Q: The target is a DUF497-containing protein from Alphaproteobacteria.

Target sequence: MFLTEFEWDESKRLSNIDKHGIDFEDAIEVFLSPLIVAARSMGDEERHIAVGTAAGHVIAVVYTMRSGRCRVISARKARTNERKAYHAQVLGRHSSGTNGLEQG

Starting nanobody sequence: QVKLQESGGGLVQPGGSLRLSCASSVPLSTFFFMGWYRQAPGKQRELVAGIQSYGSTNYADSVKGRFTISRDDAKNTVFLQMNSLTTEDTAVYYCNAIQLRSKRLVDYWGQGTQVTVSS

The predicted pose of the binder on its target:
């Protein structure tokens, strides 16, 4: 497990609960199970989208890395294409082996 | 303070079964993840089975179909049912749990319980 320290803007945490019904504190669970990650450029900072499970749902967590900490930017329920990609990769990975240390 | 205590290890013949238990000093609902790791002499500790807060499970390929992880929230206990054991399953088995404390993932480990599969 490589991501162990987190940070976020508290006002963003509260607005994310209001907008998406997901608390960043609960969203962190996504990093403790098989997940897929995509990179996305946002201005002069590279952001990542982790798709995985938390609280019984497949969610998407947008984050960036700062000084060894994972800065959570937003968390939402995964879109249909994201859920399909997640299940295809997780089932294929599960059938052909584990994803190493992330599983564990 | 969180404490994890394993039990249920022992000596068993190939083809036999064992059920490991891990008792937690705190409610299981406080953990994002609980799991069983094992370490054989001269090998690295490896994940055997894990269970997430809402019941999703995962297993190492080597134990899939033979081992089952489960939890009993009322008893604050996680179980590993081990069937069809082989000598390759001989190891010390460790209970692990992970929770978020002050924006940091913290893991806890039990002392371990020995499983020996031998004729």
């Amino acid at each position: 497990m490589f991501l162990t320290e987190f940070e976020w803007d508290e006002s963003k945490r509260l607005s994310n609960i209001d907008k998406h019904g997901i608390d960043f504190e609960d969203a962190i669970e996504v990093f403790l199970s098989p997940l897929i990650v995509a990179a996305r450029s946002m201005g002069d900072e590279e952001r990542h989208i982790a798709v995985g499970t938390a609280a019984g749902h497949v969610i998407a967590v947008v984050y960036t890395m700062r000084s060894g900490r994972c800065r959570v930017i937003s968390a939402r329920k995964a879109r249909t294409n994201e859920r399909k990609a997640y299940h295809a990769q997780v089932l294929g990975r599960h059938s052909s082996g584990t994803n190493g240390l992330e599983q564990g | 303070q969180v404490k994890l205590q394993e039990s249920g290890g022992g000596l068993v013949q190939p083809g036999g079964s064992l059920r490991l238990s891990c008792a937690s000093s705190v409610p299981l609902s406080t953990f994002f993840f609980m799991g069983w790791y094992r370490q054989a002499p001269g090998k690295q500790r490896e994940l055997v089975a894990g269970i997430q807060s809402y019941g999703s499970t995962n297993y190492a390929d080597s134990v899939k179909g033979r081992f089952t992880i489960s939890r009993d929230d009322a008893k604050n206990t996680v179980f590993l049912q081990m069937n069809s054991l082989t000598t390759e399953d001989t190891a010390v088995y460790y209970c692990n749990a992970i929770q978020l404390r002050s924006k940091r993932l913290v893991d806890y480990w039990g002392q371990g319980t020995q499983v020996t599969v031998s004729s």

A: All structures and binding effects discussed here come from computation rather than measurement.

Q: With residues numbered sequentially along each chain, what does T30R in the binder's CDR1 do?

A: It is predicted to impair binding severely. Binder T30 has no steady contact with the target, and with arginine there the complex cannot be modelled reliably. No lost contact explains the result. The starting design remains the incumbent, the best design so far.

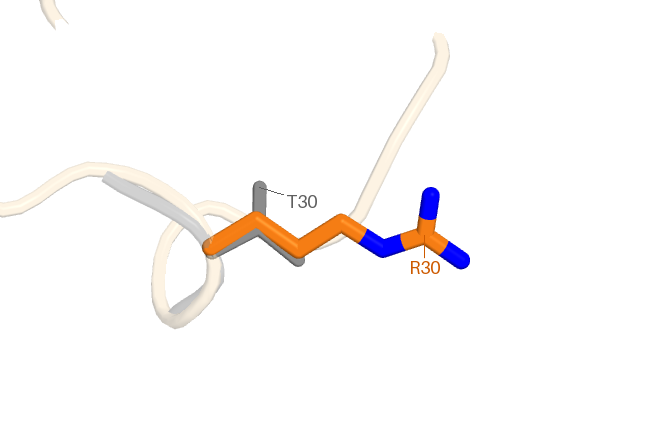
T30R laid onto the earlier pose, with the old side chain gray and the new one orange; target residues, blue in close-ups, are too distant to appear here. Here and below, any dashes link polar atoms that lie close in one sampled model; some don't hold up in repeat predictions, and the text doesn't count them.

Q: What about L105Y, in CDR3?

A: This edit is predicted to impair binding and is dropped. Binder L105 rests against target M1, T4, F6, I28 and L32, and forms a backbone-to-backbone hydrogen bond with T4. The tyrosine candidate has no dependable pose. A larger ring with a polar tip may fit poorly in this mostly hydrophobic patch.

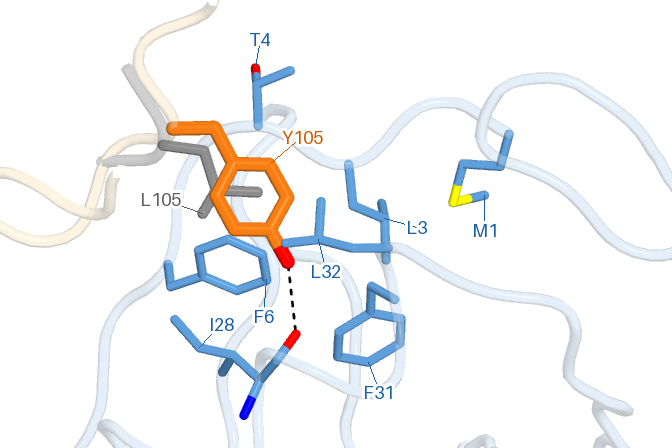
L105Y amid target M1, L3, T4, F6, I28, F31 and L32.

Q: How does S53R in CDR2 fare?

A: It is predicted to improve binding, and this candidate becomes the incumbent. Binder S53 hydrogen-bonds to target E29, whereas R53 forms a salt bridge with it. A positive side chain probably suits this acidic helix because it adds charge attraction to hydrogen bonding.

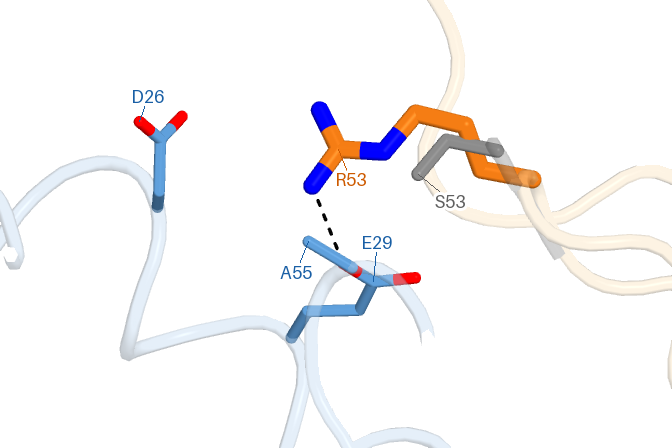
S53R with target D26, E29 and A55.

Q: And Y54S, next door in the same loop?

A: The edit is predicted to improve binding, so it is carried forward with S53R. Binder Y54 lies against target E29 and A55, while S54 makes no consistent contact in this candidate. Lost contacts do not explain a gain, though removing the ring might leave more room around target E29.

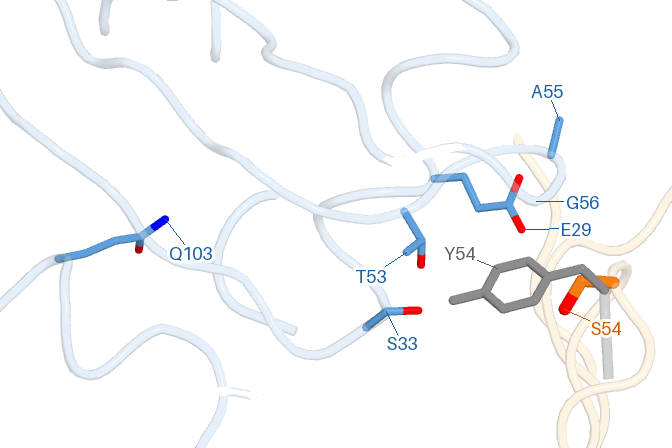
Y54S with target E29, S33, T53, A55, G56 and Q103.

Q: What happens with F32N in CDR1?

A: It is predicted to improve binding greatly, and it joins the incumbent. Binder F32 packs against I28, E29 and L32 on the target helix. N32 concentrates on target E29, touching it and hydrogen-bonding to it, a bond the phenyl ring cannot offer.

The pose also shifts. Binder F33 now meets target L32, and binder Q52 gains hydrogen bonds to the backbone of target E29 and T53, while binder L105 loses touch with target I28 and L32. The benefit may come from this reseating as well as from the asparagine's own bond.

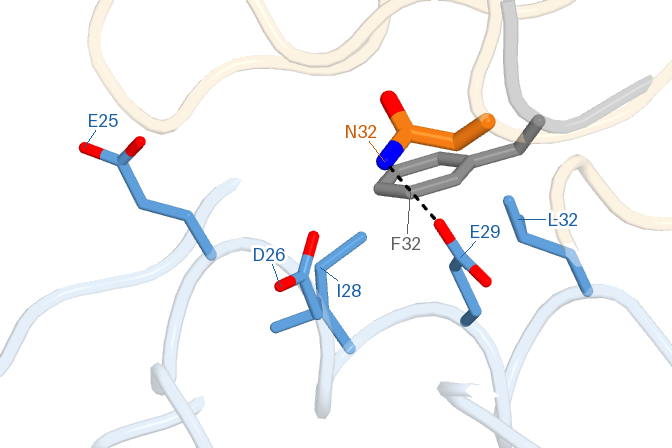
F32N beside target E25, D26, I28, E29 and L32.

Q: Back in CDR2, what does S54V do?

A: Predicted binding stays about the same, so serine is kept. In the incumbent's shifted pose, binder S54 touches target A55 and hydrogen-bonds to the backbone of G56. V54 packs against both of those loop residues without that bond, and binder S56 gains a hydrogen bond to target T53. The gains and losses plausibly cancel.

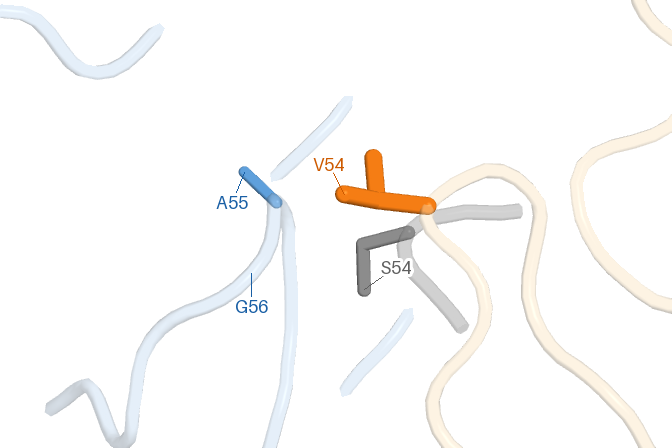
S54V next to target A55 and G56.

Q: How about N32G in CDR1?

A: This is predicted to impair binding sharply, and the incumbent stands. Glycine removes the side chain that touches and hydrogen-bonds to target E29, and the candidate has no trustworthy placement on the target. Losing that anchor is a likely cause, and added loop flexibility could contribute.

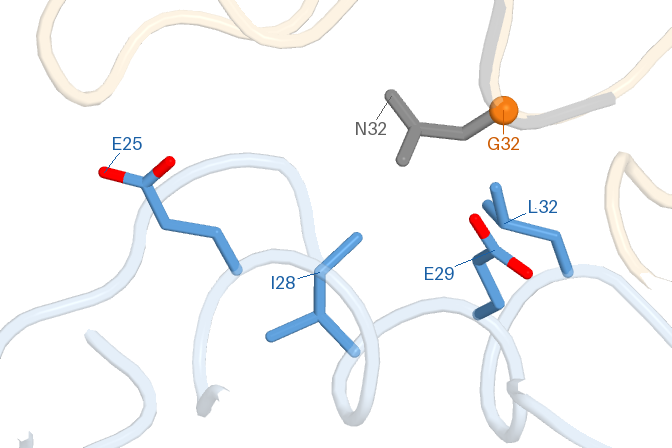
N32G laid onto the earlier pose, with target E25, I28, E29 and L32.

Q: What comes of Y59H, toward the end of CDR2?

A: It is predicted to leave binding essentially unchanged and is not adopted. Binder Y59 only grazes target S95, and H59 has no lasting contact, so there seems to be little at stake.

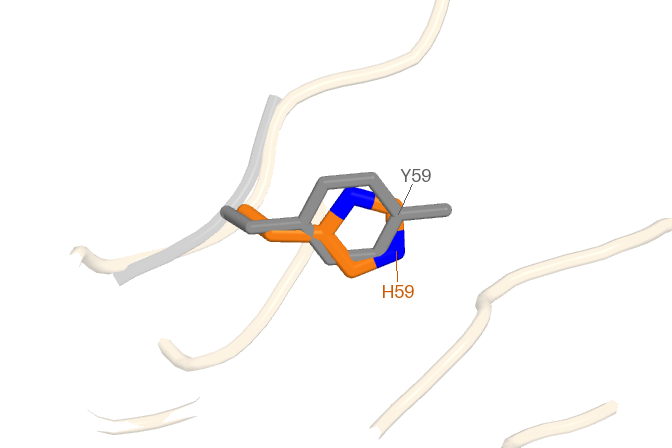
Y59H, with no target residue near enough to draw.

Q: And Y59M at the same position?

A: Again, no real change in binding is predicted, and Y59 stays. The flexible, nonpolar methionine gives up the faint contact with target S95 and finds no steady replacement. Together, the two candidates suggest that this side chain contributes little to the interface.

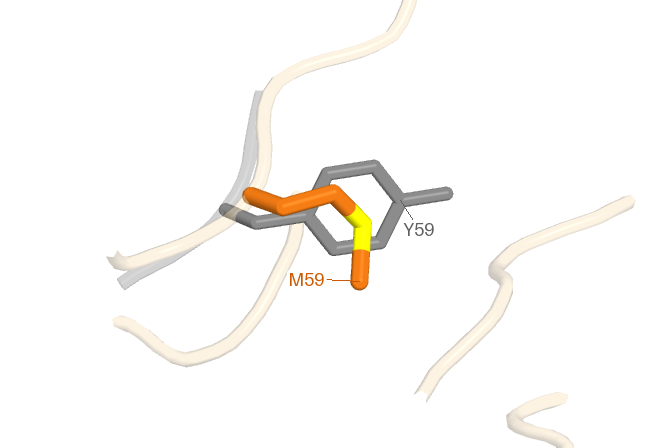
Y59M, with no target residue within drawing range.

Q: What is the effect of R53I in CDR2?

A: The edit is predicted to impair binding heavily, so arginine is retained. In the incumbent, binder R53 forms salt bridges with target D26 and E29. The shorter, uncharged I53 holds no steady contact, and the nanobody takes a different pose. With the earlier serine comparison, this suggests that charge pairing helps set the binder's orientation.

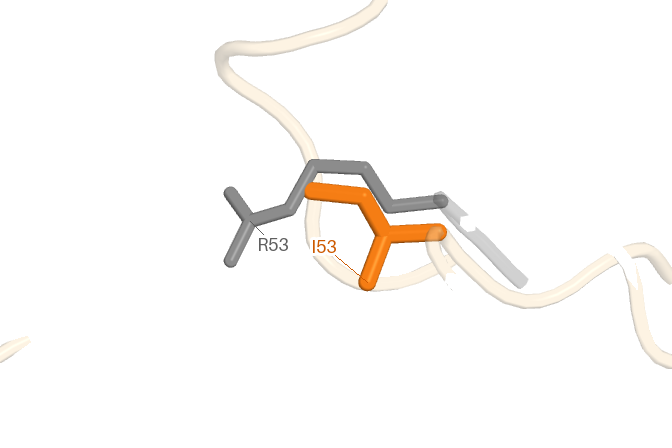
R53I with the old binder laid onto the new pose and no target residue close enough to draw.

Q: Turning to CDR3, how does K103Y compare?

A: Binding is predicted to hold about level, and the incumbent keeps lysine. Binder K103 makes a backbone-to-backbone hydrogen bond with F6 on a target strand and lies against target F6 and W8. Y103 preserves all of this and also reaches target E7, without evident benefit. An aromatic ring can apparently stand in for lysine's long hydrocarbon stem.

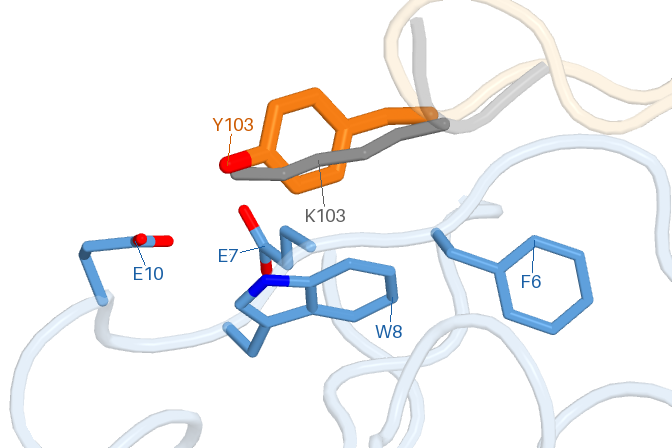
K103Y alongside target F6, E7, W8 and E10.

Q: What does F33K in CDR1 bring?

A: It makes little difference to predicted binding and is not carried forward. Binder F33 leans on target L32. K33 keeps that contact and adds hydrogen bonds to target S33 and the backbone of L32. These bonds may only repay the cost of drawing a charged, flexible side chain away from water.

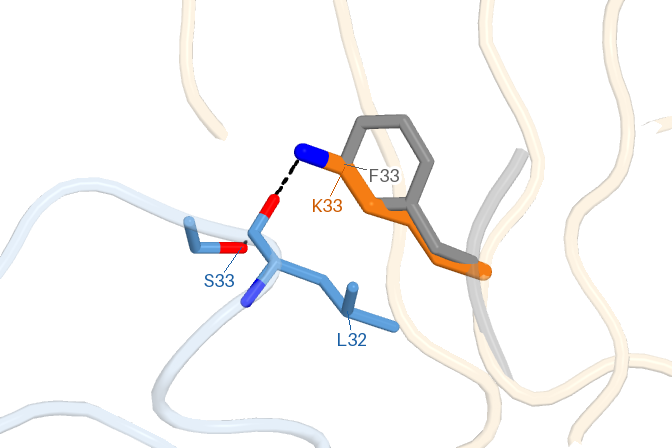
F33K with target L32 and S33.

Q: How does the candidate with Q52T in CDR2 do?

A: That edit is predicted to impair binding, so glutamine stays. Binder Q52 hydrogen-bonds to the backbone of target E29 and T53 and to the side chains of target S33 and T53, and also packs against T53. The shorter T52 merely brushes target E29 and S33.

Although binder S56 gains a hydrogen bond to target T53, binder N32 loses its hold on target E29 and binder S54 loses its bond to target G56. Glutamine's reach, with an amide that both donates and accepts hydrogen bonds, seems to support the surrounding network.

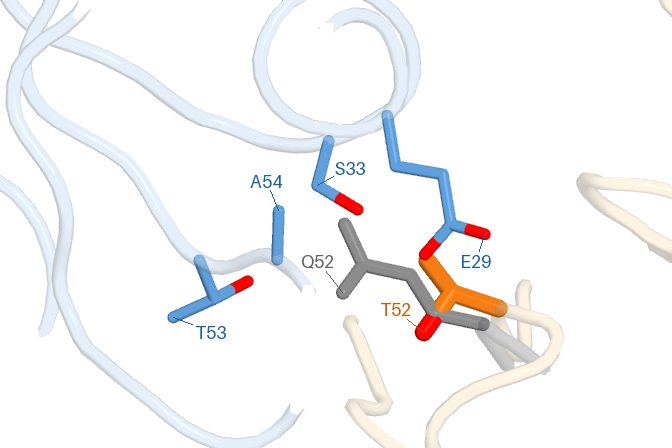
Q52T among target E29, S33, T53 and A54.

Q: What about R104N in CDR3?

A: The prediction is for roughly unchanged binding, which leaves the incumbent in place. Binder R104 packs against target E5 and forms a salt bridge with it, while N104 only skims target T4, E5 and R69. This salt bridge appears dispensable, unlike those of binder R53, and the contacts alone do not say why.

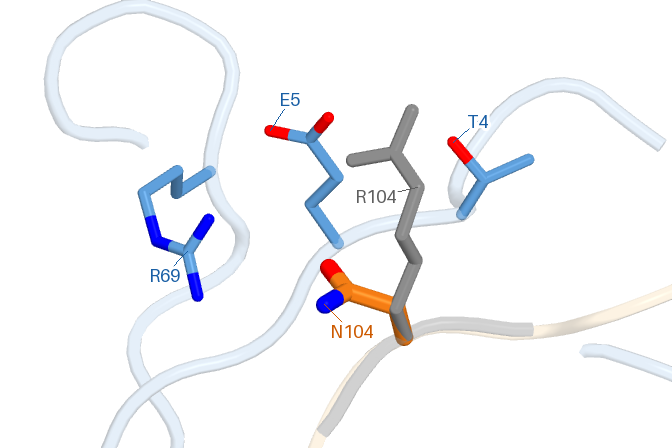
R104N near target T4, E5 and R69.

Q: What follows from N32I in CDR1?

A: It is predicted to impair binding by a wide margin and is set aside. Binder I32 trades asparagine's hydrogen bond and packing with target E29 for nonpolar contact with target I28 and L32, and binder L100 loses contact with target F6. As with the original phenylalanine, hydrophobic packing here seems a poor substitute for the bond to E29.

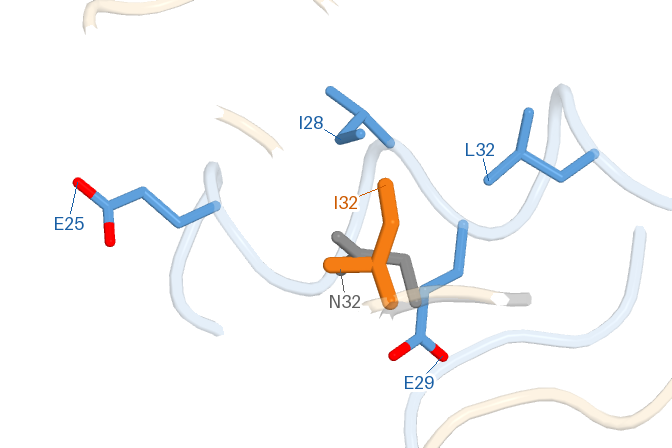
N32I facing target E25, I28, E29 and L32.

Q: And K103A in CDR3?

A: Alanine is predicted to impair binding, so K103 remains. The backbone hydrogen bond with target F6 survives, but the packing against target F6 and W8 disappears. Since uncharged tyrosine is tolerated, this position probably needs enough side chain to cover those aromatic residues more than it needs a charge.

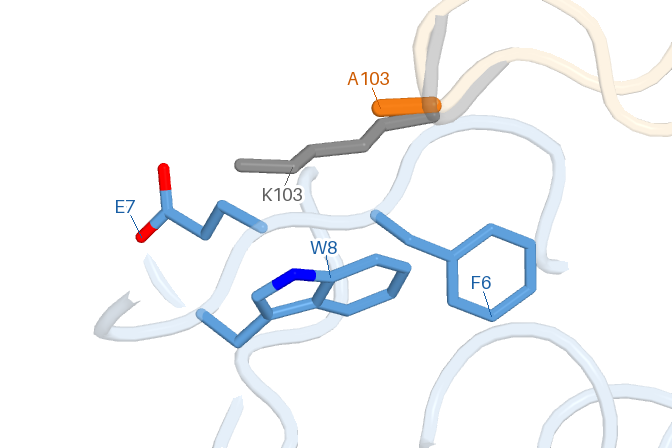
K103A with target F6, E7 and W8.

Q: Where does S56T in CDR2 land?

A: It lands about even with the incumbent in predicted binding, and serine is kept. Binder S56 makes only glancing contact with target T53, while T56, with its extra methyl group, packs against it. That small addition appears to count for little.

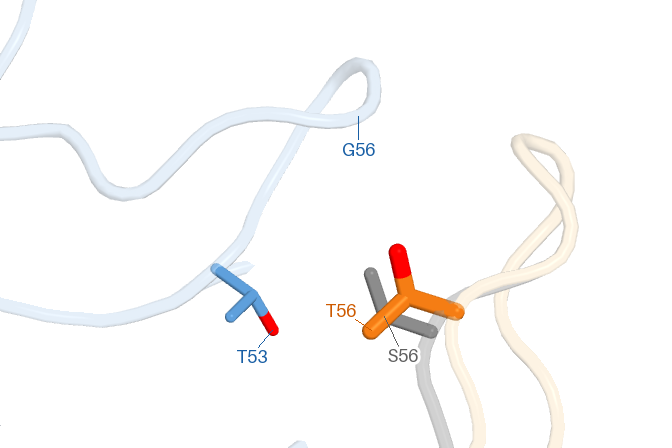
S56T beside target T53 and G56.

Q: How does N32Y in CDR1 turn out?

A: It is predicted to impair binding greatly, and asparagine stays. Binder Y32 spreads over target E25, I28, E29 and L32 and hydrogen-bonds to the backbone of E25, but lacks N32's bond to E29. Packing is also lost between binder Q52 and target T53, and between binder L100 and target F6. The bulky ring may disturb how the neighboring loops sit, despite touching more of the helix.

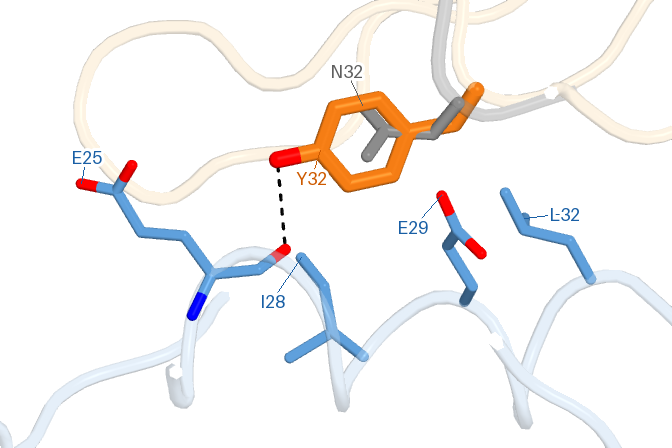
N32Y against target E25, I28, E29 and L32.

Q: What does I98T in CDR3 change?

A: It is predicted to have little effect on binding and is not taken up. Binder I98 and T98 both pack against target L32, and in this candidate binder N58 gains a hydrogen bond to target S33. Threonine branches near the backbone as isoleucine does, which may be enough to preserve the contact.

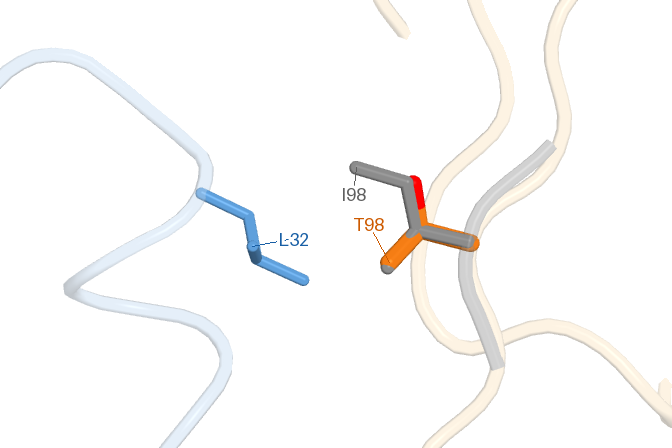
I98T next to target L32.

Q: Which design is best overall?

A: The incumbent carrying F32N, S53R and Y54S. It is predicted to bind far better than the starting nanobody, and its interface is modelled with confidence.

Final sequence: QVKLQESGGGLVQPGGSLRLSCASSVPLSTFNFMGWYRQAPGKQRELVAGIQRSGSTNYADSVKGRFTISRDDAKNTVFLQMNSLTTEDTAVYYCNAIQLRSKRLVDYWGQGTQVTVSS

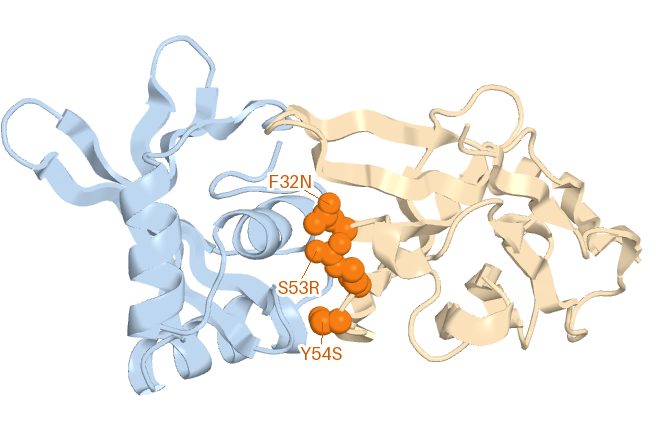
The whole final complex, with the target pale blue, the binder pale orange and the side chains from F32N, S53R and Y54S as orange spheres.

Q: What does this target want from a binder?

A: The predictions favor a polar network centered on target E29. At binder position 32 they prefer a compact hydrogen-bond donor, with asparagine far ahead of glycine, isoleucine, phenylalanine and tyrosine. At 53 they favor a long, positive arginine facing target D26 and E29. At 52, glutamine links the target helix to S33 and T53, and at 54, serine does better than tyrosine, with valine about as good as serine.

In CDR3, the favored design pairs its backbone with target T4 and F6. Binder position 103 appears to need a sizable side chain, such as lysine or tyrosine, over target F6 and W8. Leucine is preferred to tyrosine at 105, at least in the starting design. Binder L100 also packs against the target, and framework residues L47, D61 and K64 meet its loop from R93 to G97, but no edit tests their importance.

The predictions argue against shortening binder residues 52 or 103, swapping R53 for an uncharged residue, putting glycine or hydrophobic bulk at 32, or placing arginine at 30. Binder positions 33, 56, 59, 98 and 104 tolerate the edits tried without gaining from them. Extra contacts alone do not reliably improve predicted binding; keeping the network around target E29 intact appears to matter more.